Shaping a nanobody against an archaeal cupin protein

A lone isoleucine, set in a loop between a glycine and a glutamate, stands out in the largely polar site considered here. The target is a cupin domain-containing protein from Archaea, possibly one domain of it, and the binder is a nanobody. All structures here are models, and every statement about binding is a prediction drawn from them, not a measurement.

Target sequence: MKIINMRDLKEVSSSGERGQVIIIDCINEKDIVLGVREIGPNSMAPKRPHHHPLRQAMFVIEGTGFVTNGIERYRFKPGDFIVIDTNEEHYFESEGERVKMIEVRFP

Starting nanobody: QVQLQESGGGSVQAGGSLTLSCAASGYTFSSYRMGWFRQAPGKENEGVAAISKDEGGTTYADSVKGRFTISRDNAKDTVYLRMNSLKPEDTAIYYCASTRGTPYDRRDWEYWGQGTQVTVSS

Backbone model:
Amino acid sequence: MKIINMRDLKEVSSSGERGQVIIIDCINEKDIVLGVREIGPNSMAPKRPHHHPLRQAMFVIEGTGFVTNGIERYRFKPGDFIVIDTNEEHYFESEGERVKMIEVRFP
Amino acid sequence: QVQLQESGGGSVQAGGSLTLSCAASGYTFSSYRMGWFRQAPGKENEGVAAISKDEGGTTYADSVKGRFTISRDNAKDTVYLRMNSLKPEDTAIYYCASTRGTPYDRRDWEYWGQGTQVTVSS
Repeated sequence: MKIINMRDLKEVSSSGERGQVIIIDCINEKDIVLGVREIGPNSMAPKRPHHHPLRQAMFVIEGTGFVTNGIERYRFKPGDFIVIDTNEEHYFESEGERVKMIEVRFP
Repeated sequence: QVQLQESGGGSVQAGGSLTLSCAASGYTFSSYRMGWFRQAPGKENEGVAAISKDEGGTTYADSVKGRFTISRDNAKDTVYLRMNSLKPEDTAIYYCASTRGTPYDRRDWEYWGQGTQVTVSS
């Protein structure tokens, strides 16, 4: 058993279409990812629509914004789970505050 | 001049199938995302399906998942919507659309066809 604080994990900064995304992974393996994603206020990320063959879910810890699959735009708030289908294009837009989410990818 | 031309609409009984086609011209088709939208009587225009430039990314409205399949043929500048297990609720005018940029919703789609009617009877 291990207990790992996110402050002890590596932070990777990635540019969105607008603003930055902070990426903090606890687990990043071939078929499983568990990490934290932080999107600054008034930001859009990733820079291009994103899709992948794994199943994905996000859990919103703080902040509000929108997620889109290119044809529909959905508002999210703290406490929301965002379930993304295999190969579904998706990207996020934050509002006036930072968005913090947990990301899980799995088979 | 960019043109999108839908075809393949018509009337079908519930449970039936139709395949819509949209022929594109006047631009470099392979550089654009393609999508299908629909508008039922008394309802707002809603997204149905979209496909990325490289065909690897697909999106479906929840109401059509498992029943509809979007595909594209970049050699023929054509996008398709194969619609199976049709329901009366699928009755709408279906529009082909395309965009080069990153669309957030229907307002970000640049080019639109004239629409083709699909009618599904009980």

Numbering runs sequentially along each chain, without an antibody scheme. Target residues are marked as such; all others are the nanobody's. Each candidate is built on, and compared with, the current lead. At first this is the starting nanobody, which has no reliably modelled binding position.

1. What does T58L/R100K/Y104R, spanning CDR2 and CDR3, do? Prediction: It is expected to enhance affinity and becomes the current lead. A defined complex appears. Arg104 forms a salt bridge with target Glu93, packs against target Thr68 and Tyr91, and makes a backbone hydrogen bond to that threonine, despite the like charge of target Arg73 nearby. Leu58 bonds backbone to backbone with target Asn87, while Lys100 finds no lasting partner. Arginine's reach and charge plausibly suit these strands, but no mutation is isolated.

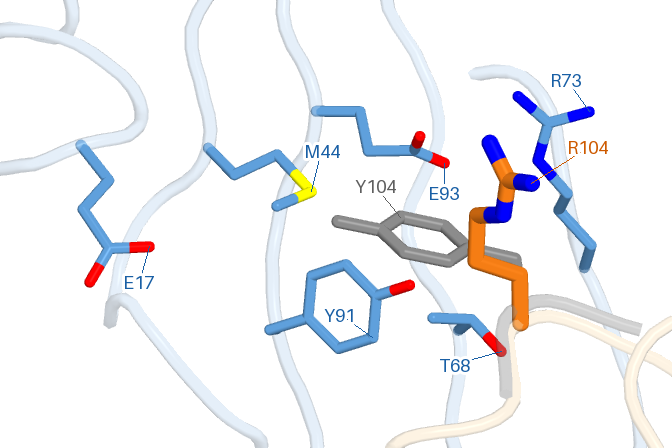
Y104R near target Thr68, Arg73, Tyr91 and Glu93, with the old side chain gray, the new one orange and target residues blue. Dashes in these pictures mark polar contacts in a single prediction; the description keeps to bonds found in a majority of the models.

2. How does S52N/T102A/D105I, in CDR2 and CDR3, fare? Prediction: Affinity is expected to be greatly reduced, so the lead stays. Ser52 grazes target Glu89 in the lead, Thr102 rests on target Pro49 and Tyr91, and Asp105 skims the stretch from target Thr68 to Arg73. The candidate has no dependable placement, leaving no new contacts to show which mutation is responsible.

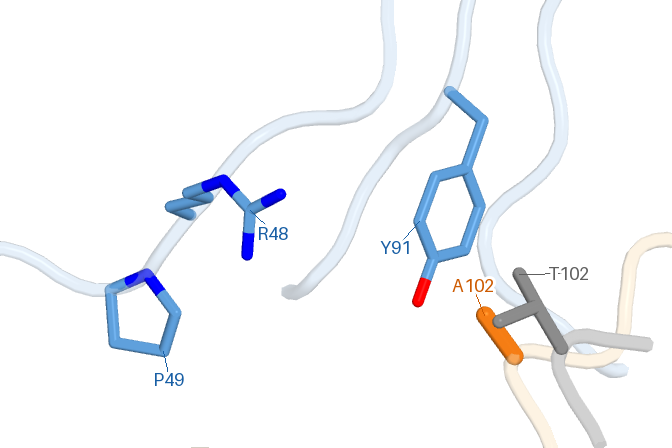
T102A near target Arg48, Pro49 and Tyr91.

3. What follows from G56I/T102A, in the same two loops? Prediction: The pair is expected to enhance affinity and is carried forward. Gly56 only brushes target His51 and Asn87, whereas Ile56 packs against both, probably filling space that glycine leaves empty. Ala102 retains the packing on target Pro49 and Tyr91 and adds a backbone hydrogen bond to the tyrosine. Arg104 also settles against target Arg73. Alanine at 102 is therefore acceptable, at least alongside Ile56.

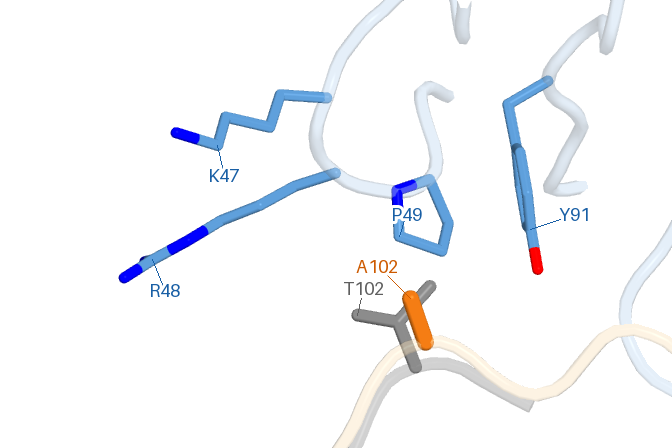
T102A near target Lys47, Arg48, Pro49 and Tyr91.

4. What does the CDR3 mutation D105I do alone? Prediction: It is expected to reduce affinity sharply and is dropped. Asp105 lightly touches target Thr68 and the run from target Gly70 to Arg73. Ile105 packs on that arginine, while Arg104 stops doing so. The aspartate may offset the positive charge gathered here, even without a modelled salt bridge, which a hydrocarbon cannot do.

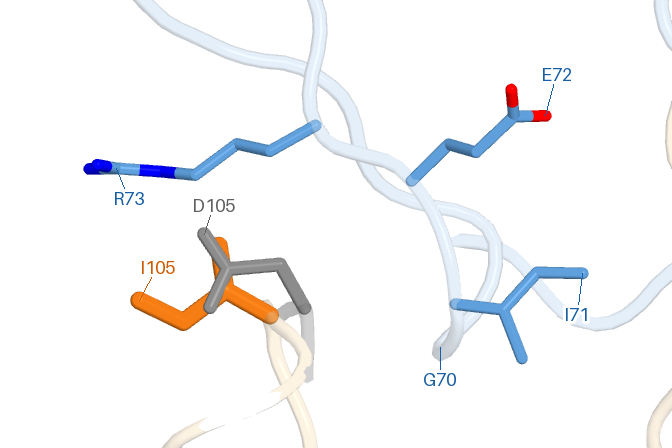
D105I beside target Gly70, Ile71, Glu72 and Arg73.

5. And D105E, at the same position? Prediction: Reduced affinity is expected, though less severely than with isoleucine, and Asp105 stays. Glu105 grazes target Thr68, Gly70 and Arg73 but no longer target Ile71 or Glu72. Arg104 leaves target Arg73, packing on target Met44 and forming a salt bridge with target Glu17. Since the charge is unchanged, side-chain length appears to matter too.

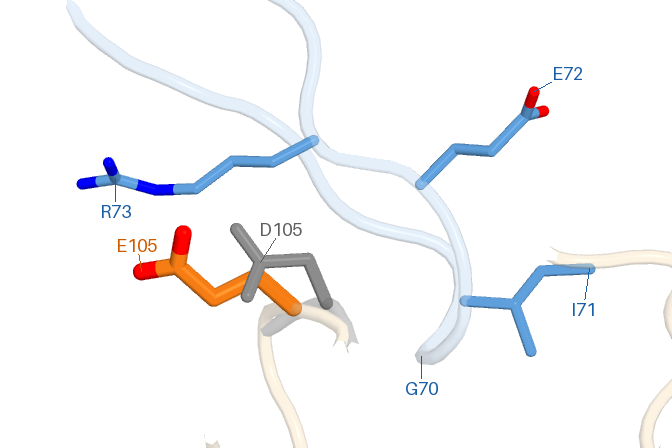
D105E beside target Gly70, Ile71, Glu72 and Arg73.

6. How does L58K/R104Y/R107Y, across CDR2 and CDR3, compare? Prediction: A large reduction in affinity is expected, and the lead is unchanged. Lys58 preserves the backbone bond to target Asn87. Tyr104 packs on target Met44, Thr68 and Tyr91 but lacks the arginine's salt bridge to target Glu93 and its backbone hydrogen bonds. Ala102 loses its bond to target Tyr91 as well. Tyr107 removes a like charge near target Arg73 without gaining a contact. The lost polar interactions may outweigh that relief.

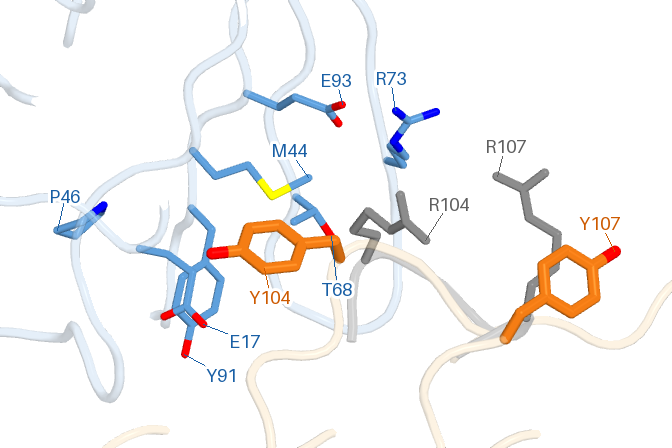
R104Y/R107Y near target Met44, Thr68, Arg73, Tyr91 and Glu93.

7. What comes of G57K/T59R in CDR2 with P103N in CDR3? Prediction: The set is expected to reduce affinity greatly and is discarded. No credible complex remains. In the lead, Thr59 hydrogen-bonds to the backbone of target Asn69 and nestles against target Ile71 and Glu88. Gly57 skirts target His51, Asn87 and Glu89, and Pro103 lies on target Gly70. Long side chains may crowd CDR2, or losing proline may loosen CDR3; the effects cannot be separated.

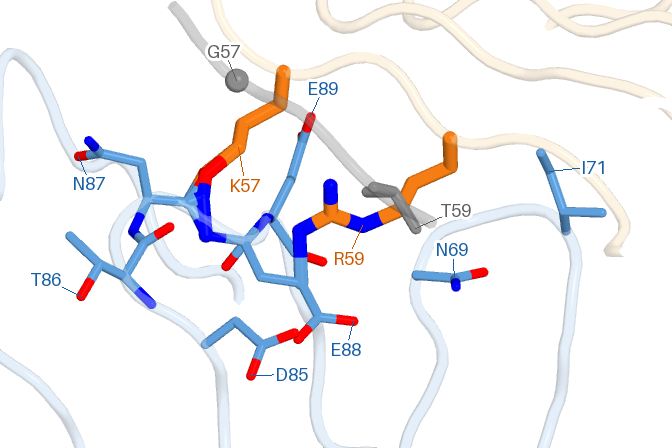
G57K/T59R near target Asn69, Ile71, Asn87, Glu88 and Glu89.

8. What about R33W in CDR1 with A102R/D105G in CDR3? Prediction: Affinity is expected to be much reduced, and the lead holds. Again the nanobody has no reliable placement. The mutations remove Arg33's salt bridge to target Glu89, put a long cation where Ala102 fits against target Pro49 and Tyr91, and take away the acid near target Arg73. Any of these could contribute.

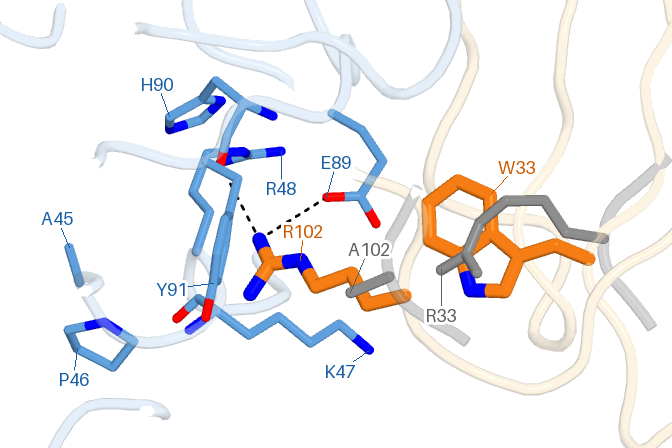
R33W/A102R near target Arg48, Glu89 and Tyr91.

9. What is the effect of R104L/D105E in CDR3? Prediction: It is expected to reduce affinity steeply and is not kept. Leu104 packs on target Met44 and Tyr91 and retains the backbone bond to target Thr68, but cannot pair with target Glu93. Glu105 packs on target Arg73, and Ala102 loses its bond to target Tyr91. D105E alone is predicted to cost less, suggesting that hydrophobic packing is a poor substitute for Arg104.

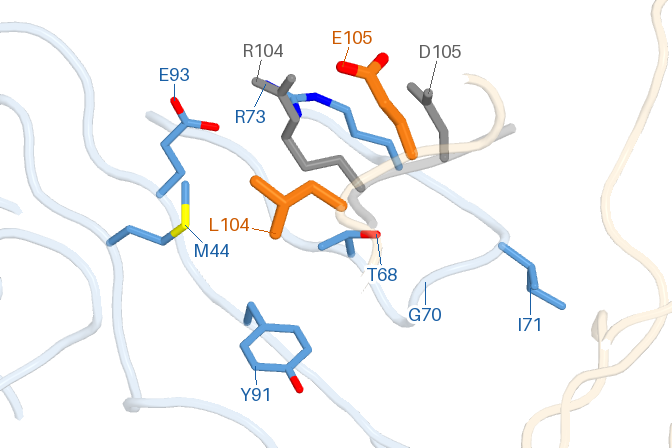
R104L/D105E near target Met44, Thr68, Arg73, Tyr91 and Glu93.

10. Where does R33K/R106D, in CDR1 and CDR3, leave the design? Prediction: Affinity is expected to be reduced, so both arginines stay. Lys33 maintains the salt bridge with target Glu89. Asp106 gives up the arginine's slight touch on target Ile71, against which Trp109 now packs. These modest changes do not explain the result.

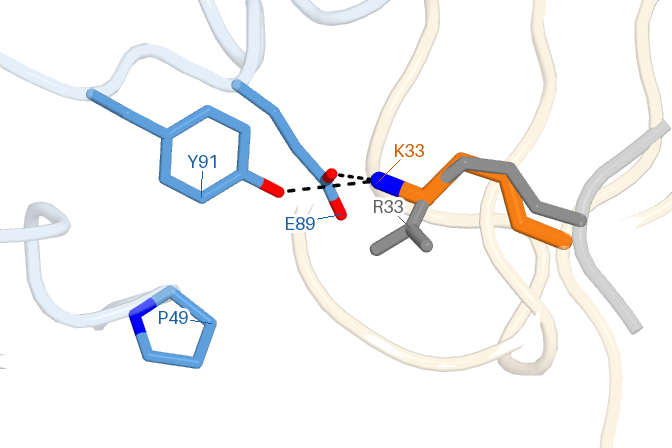
R33K near target Pro49, Glu89 and Tyr91.

11. What does R33F do by itself in CDR1? Prediction: It is expected to enhance affinity, giving a new lead. Phe33 surrenders the salt bridge to target Glu89 and only grazes that residue and target Pro49. Meanwhile Ala102 moves its backbone bond from target Tyr91 to target Arg48. Arg104 leaves target Arg73, packs on target Met44 and approaches the like charge of target Arg48. The salt bridge is evidently dispensable, and the benefit may come indirectly, from reseating CDR3.

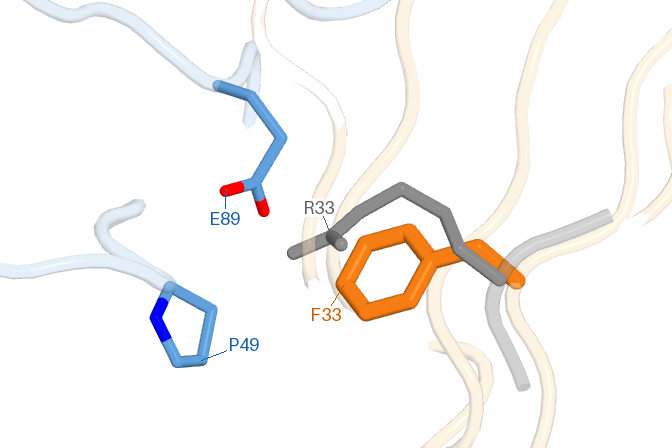
R33F near target Pro49 and Glu89.

12. How does G57D/D108G, in CDR2 and CDR3, perform? Prediction: Sharply reduced affinity is expected, and neither mutation is retained. Asp57 gains a salt bridge with target Lys47 but sits near the like charge of target Glu89. Gly108 forfeits the aspartate's salt bridge to target Arg48. Ala102 loses its hold on target Arg48 and Pro49, while Arg104 reaches target Glu17 and Tyr91. The new contacts apparently cannot replace that anchorage.

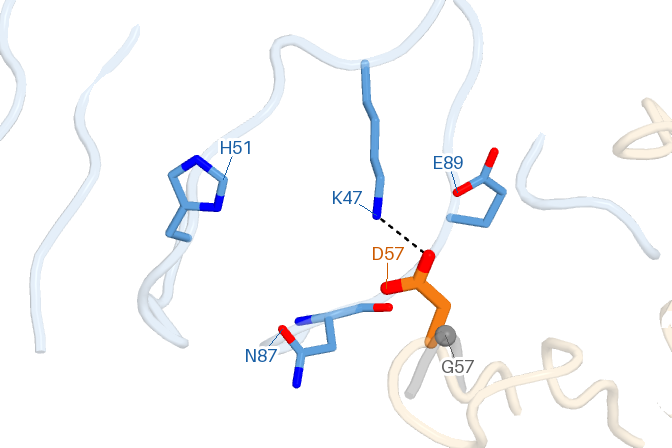
G57D near target Lys47, His51, Asn87 and Glu89.

13. What does D105I do with Phe33 present? Prediction: It is expected to reduce affinity greatly, so Asp105 remains. The aspartate now packs on target Thr68, Glu72 and Arg73; isoleucine loses the glutamate contact. Arg104 regains its packing on target Tyr91 and its salt bridge to target Glu93, and Arg107 moves away from target Arg73, yet these changes do not compensate. The result again points to a short acid at 105.

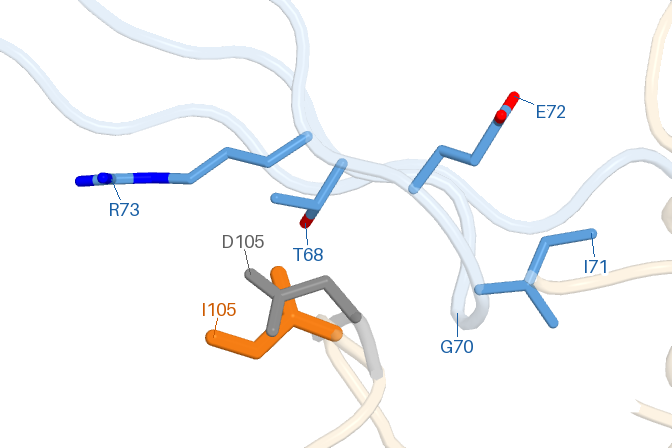
D105I beside target Thr68, Ile71, Glu72 and Arg73.

14. What results from S52N/K53P/L58R, all in CDR2? Prediction: Enhanced affinity is expected, and this becomes the current lead. Where Ser52 brushes target His51 and Glu89, Asn52 packs against the glutamate and hydrogen-bonds to it, as its longer amide side chain allows. Asp54 gains a hydrogen bond to target His51, though Arg104 leaves target Met44. Arg58 preserves the backbone bond to target Asn87. Pro53, like the lysine, has no steady partner but may stiffen the loop. The credit belongs to the set.

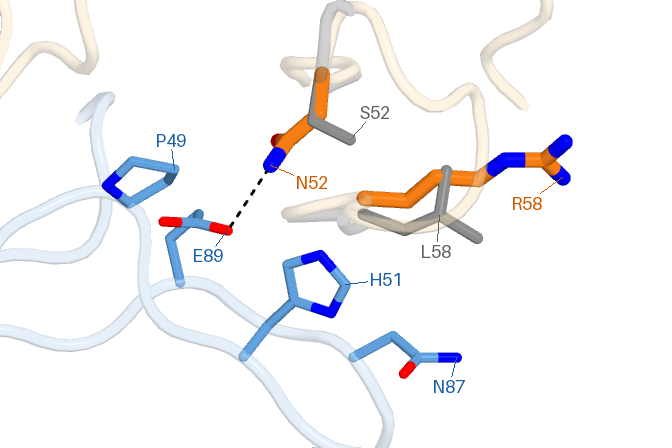
S52N/L58R near target Pro49, His51, Asn87 and Glu89.

15. How does D54E/G57F/R58K, also in CDR2, compare? Prediction: It is expected to reduce affinity heavily and is set aside. Phe57 packs on target His51 and Asn87, which glycine only skims, but Glu54 loses the hydrogen bond to that histidine and Lys58 the backbone bond to that asparagine. Asn52 releases target Glu89, and Ile56 leaves target Asn87. Added bulk may displace the loop, and a new backbone bond from Gly47 to target Glu72 does not make up for it.

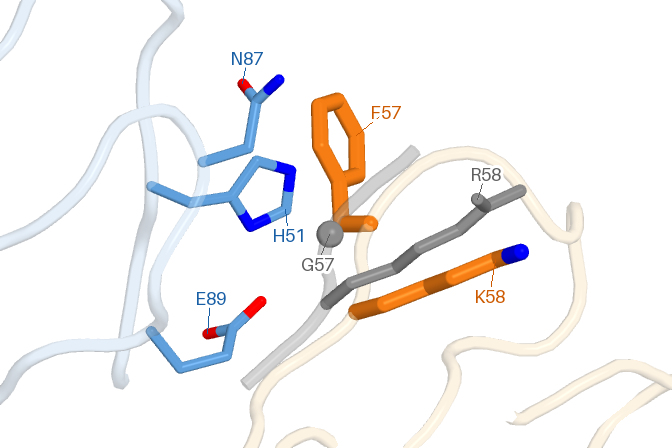
G57F/R58K near target His51, Asn87 and Glu89.

16. What does W109Y, in CDR3, change? Prediction: Affinity is expected to stay about the same, and the lead keeps tryptophan. Tyr109 also hydrogen-bonds to the backbone of target Gly70, so either aromatic donor seems adequate. Pro103 stops packing on that glycine and Arg104 loses its backbone bond to target Thr68, with little predicted cost.

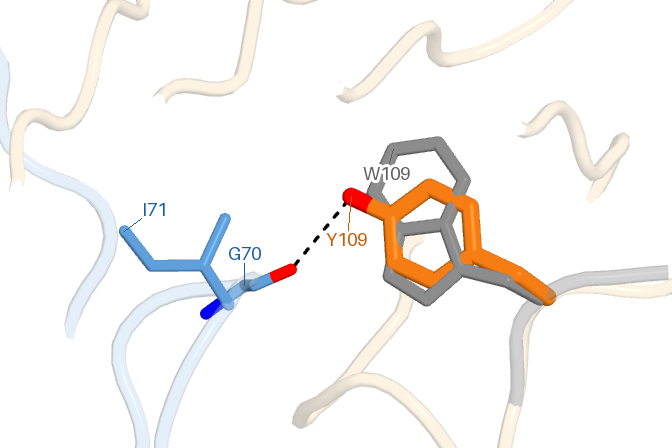
W109Y beside target Gly70 and Ile71.

17. What follows from I56M in CDR2 with D105T/R107K in CDR3? Prediction: The combination is expected to reduce affinity and is not adopted. Met56 merely touches target His51 and Asn87, where isoleucine packs. Thr105 retains target Thr68 and Arg73 but loses target Glu72, and Lys107 no longer lies near target Arg73. Arg104 gains packing on target Met44 but loses its backbone bond with target Asn69, and Asp108 parts from target Arg48. Several small losses may add up.

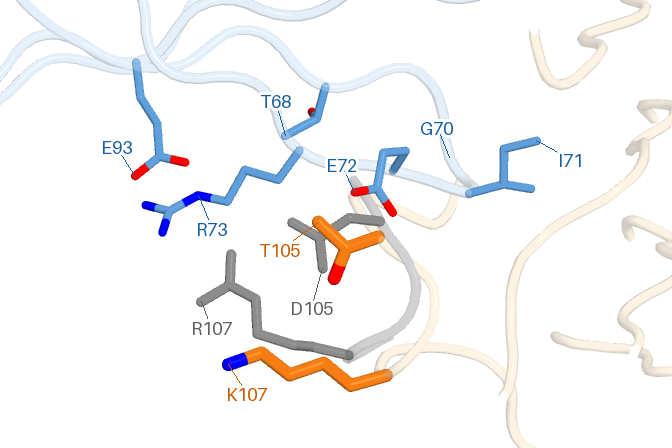
D105T/R107K near target Thr68, Ile71, Glu72 and Arg73.

18. What does D54S in CDR2 with R104N/R106M in CDR3 do? Prediction: Affinity is expected to be greatly reduced, leaving the lead in place. Ser54 loses the hydrogen bond to target His51, and Asn52 stops packing on target Glu89. Asn104 still packs on target Arg48 and Thr68, without the charge repulsion, but loses the backbone bond with target Asn69. Met106 grazes target Gly70 and Ile71 much as arginine does, while Asp105 leaves target Thr68. Both loops seem to loosen, and no single cause is isolated.

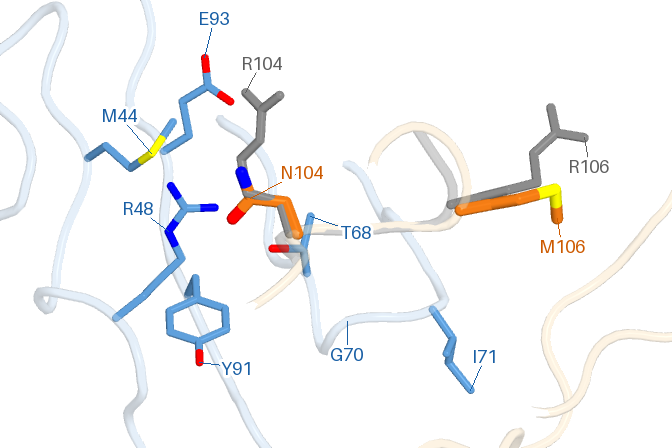
R104N/R106M near target Arg48, Thr68, Gly70 and Ile71.

The best design overall is candidate 14, which carries R33F/S52N/K53P/G56I/T58R/R100K/T102A/Y104R. Its interface is modelled with confidence, and its predicted affinity is far above that of the start.

Final nanobody: QVQLQESGGGSVQAGGSLTLSCAASGYTFSSYFMGWFRQAPGKENEGVAAINPDEIGRTYADSVKGRFTISRDNAKDTVYLRMNSLKPEDTAIYYCASTKGAPRDRRDWEYWGQGTQVTVSS

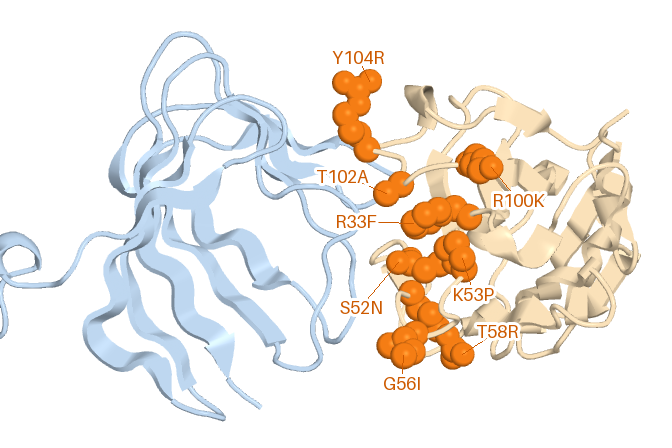
The whole final complex, with the target pale blue, the nanobody pale orange and side chains that differ from the start as orange spheres.

What does this target want from a binder? The predictions favor a close fit to its loops, with much of the hydrogen bonding involving backbone. In CDR3, they favor a small Ala102 against target Arg48 and Pro49, Arg104 along target Thr68 to Gly70, the short acid Asp105 beside target Arg73, and Asp108 paired with target Arg48. Position 109 accepts tryptophan or tyrosine as a donor to target Gly70.

In CDR2, they favor polar Asn52 at target Glu89, Asp54 at target His51, branched Ile56 against target His51 and Asn87, a backbone bond from position 58 to target Asn87, and compact Thr59 by target Asn69 and Ile71. Many of these preferences rest on combined mutations. Phenylalanine is preferred to arginine at 33 in CDR1. The unmutated framework adds Phe37 on target Ile71 and a salt bridge from Lys65 to target Asp85.

The clearest thing to avoid is a hydrophobic or longer side chain at 105. Replacing Arg104, Asp54 or Gly57 also looks unfavorable, though each is tested only alongside other mutations. A new salt bridge or one fewer like-charge contact is not enough to raise predicted affinity when the surrounding loop loses its fit.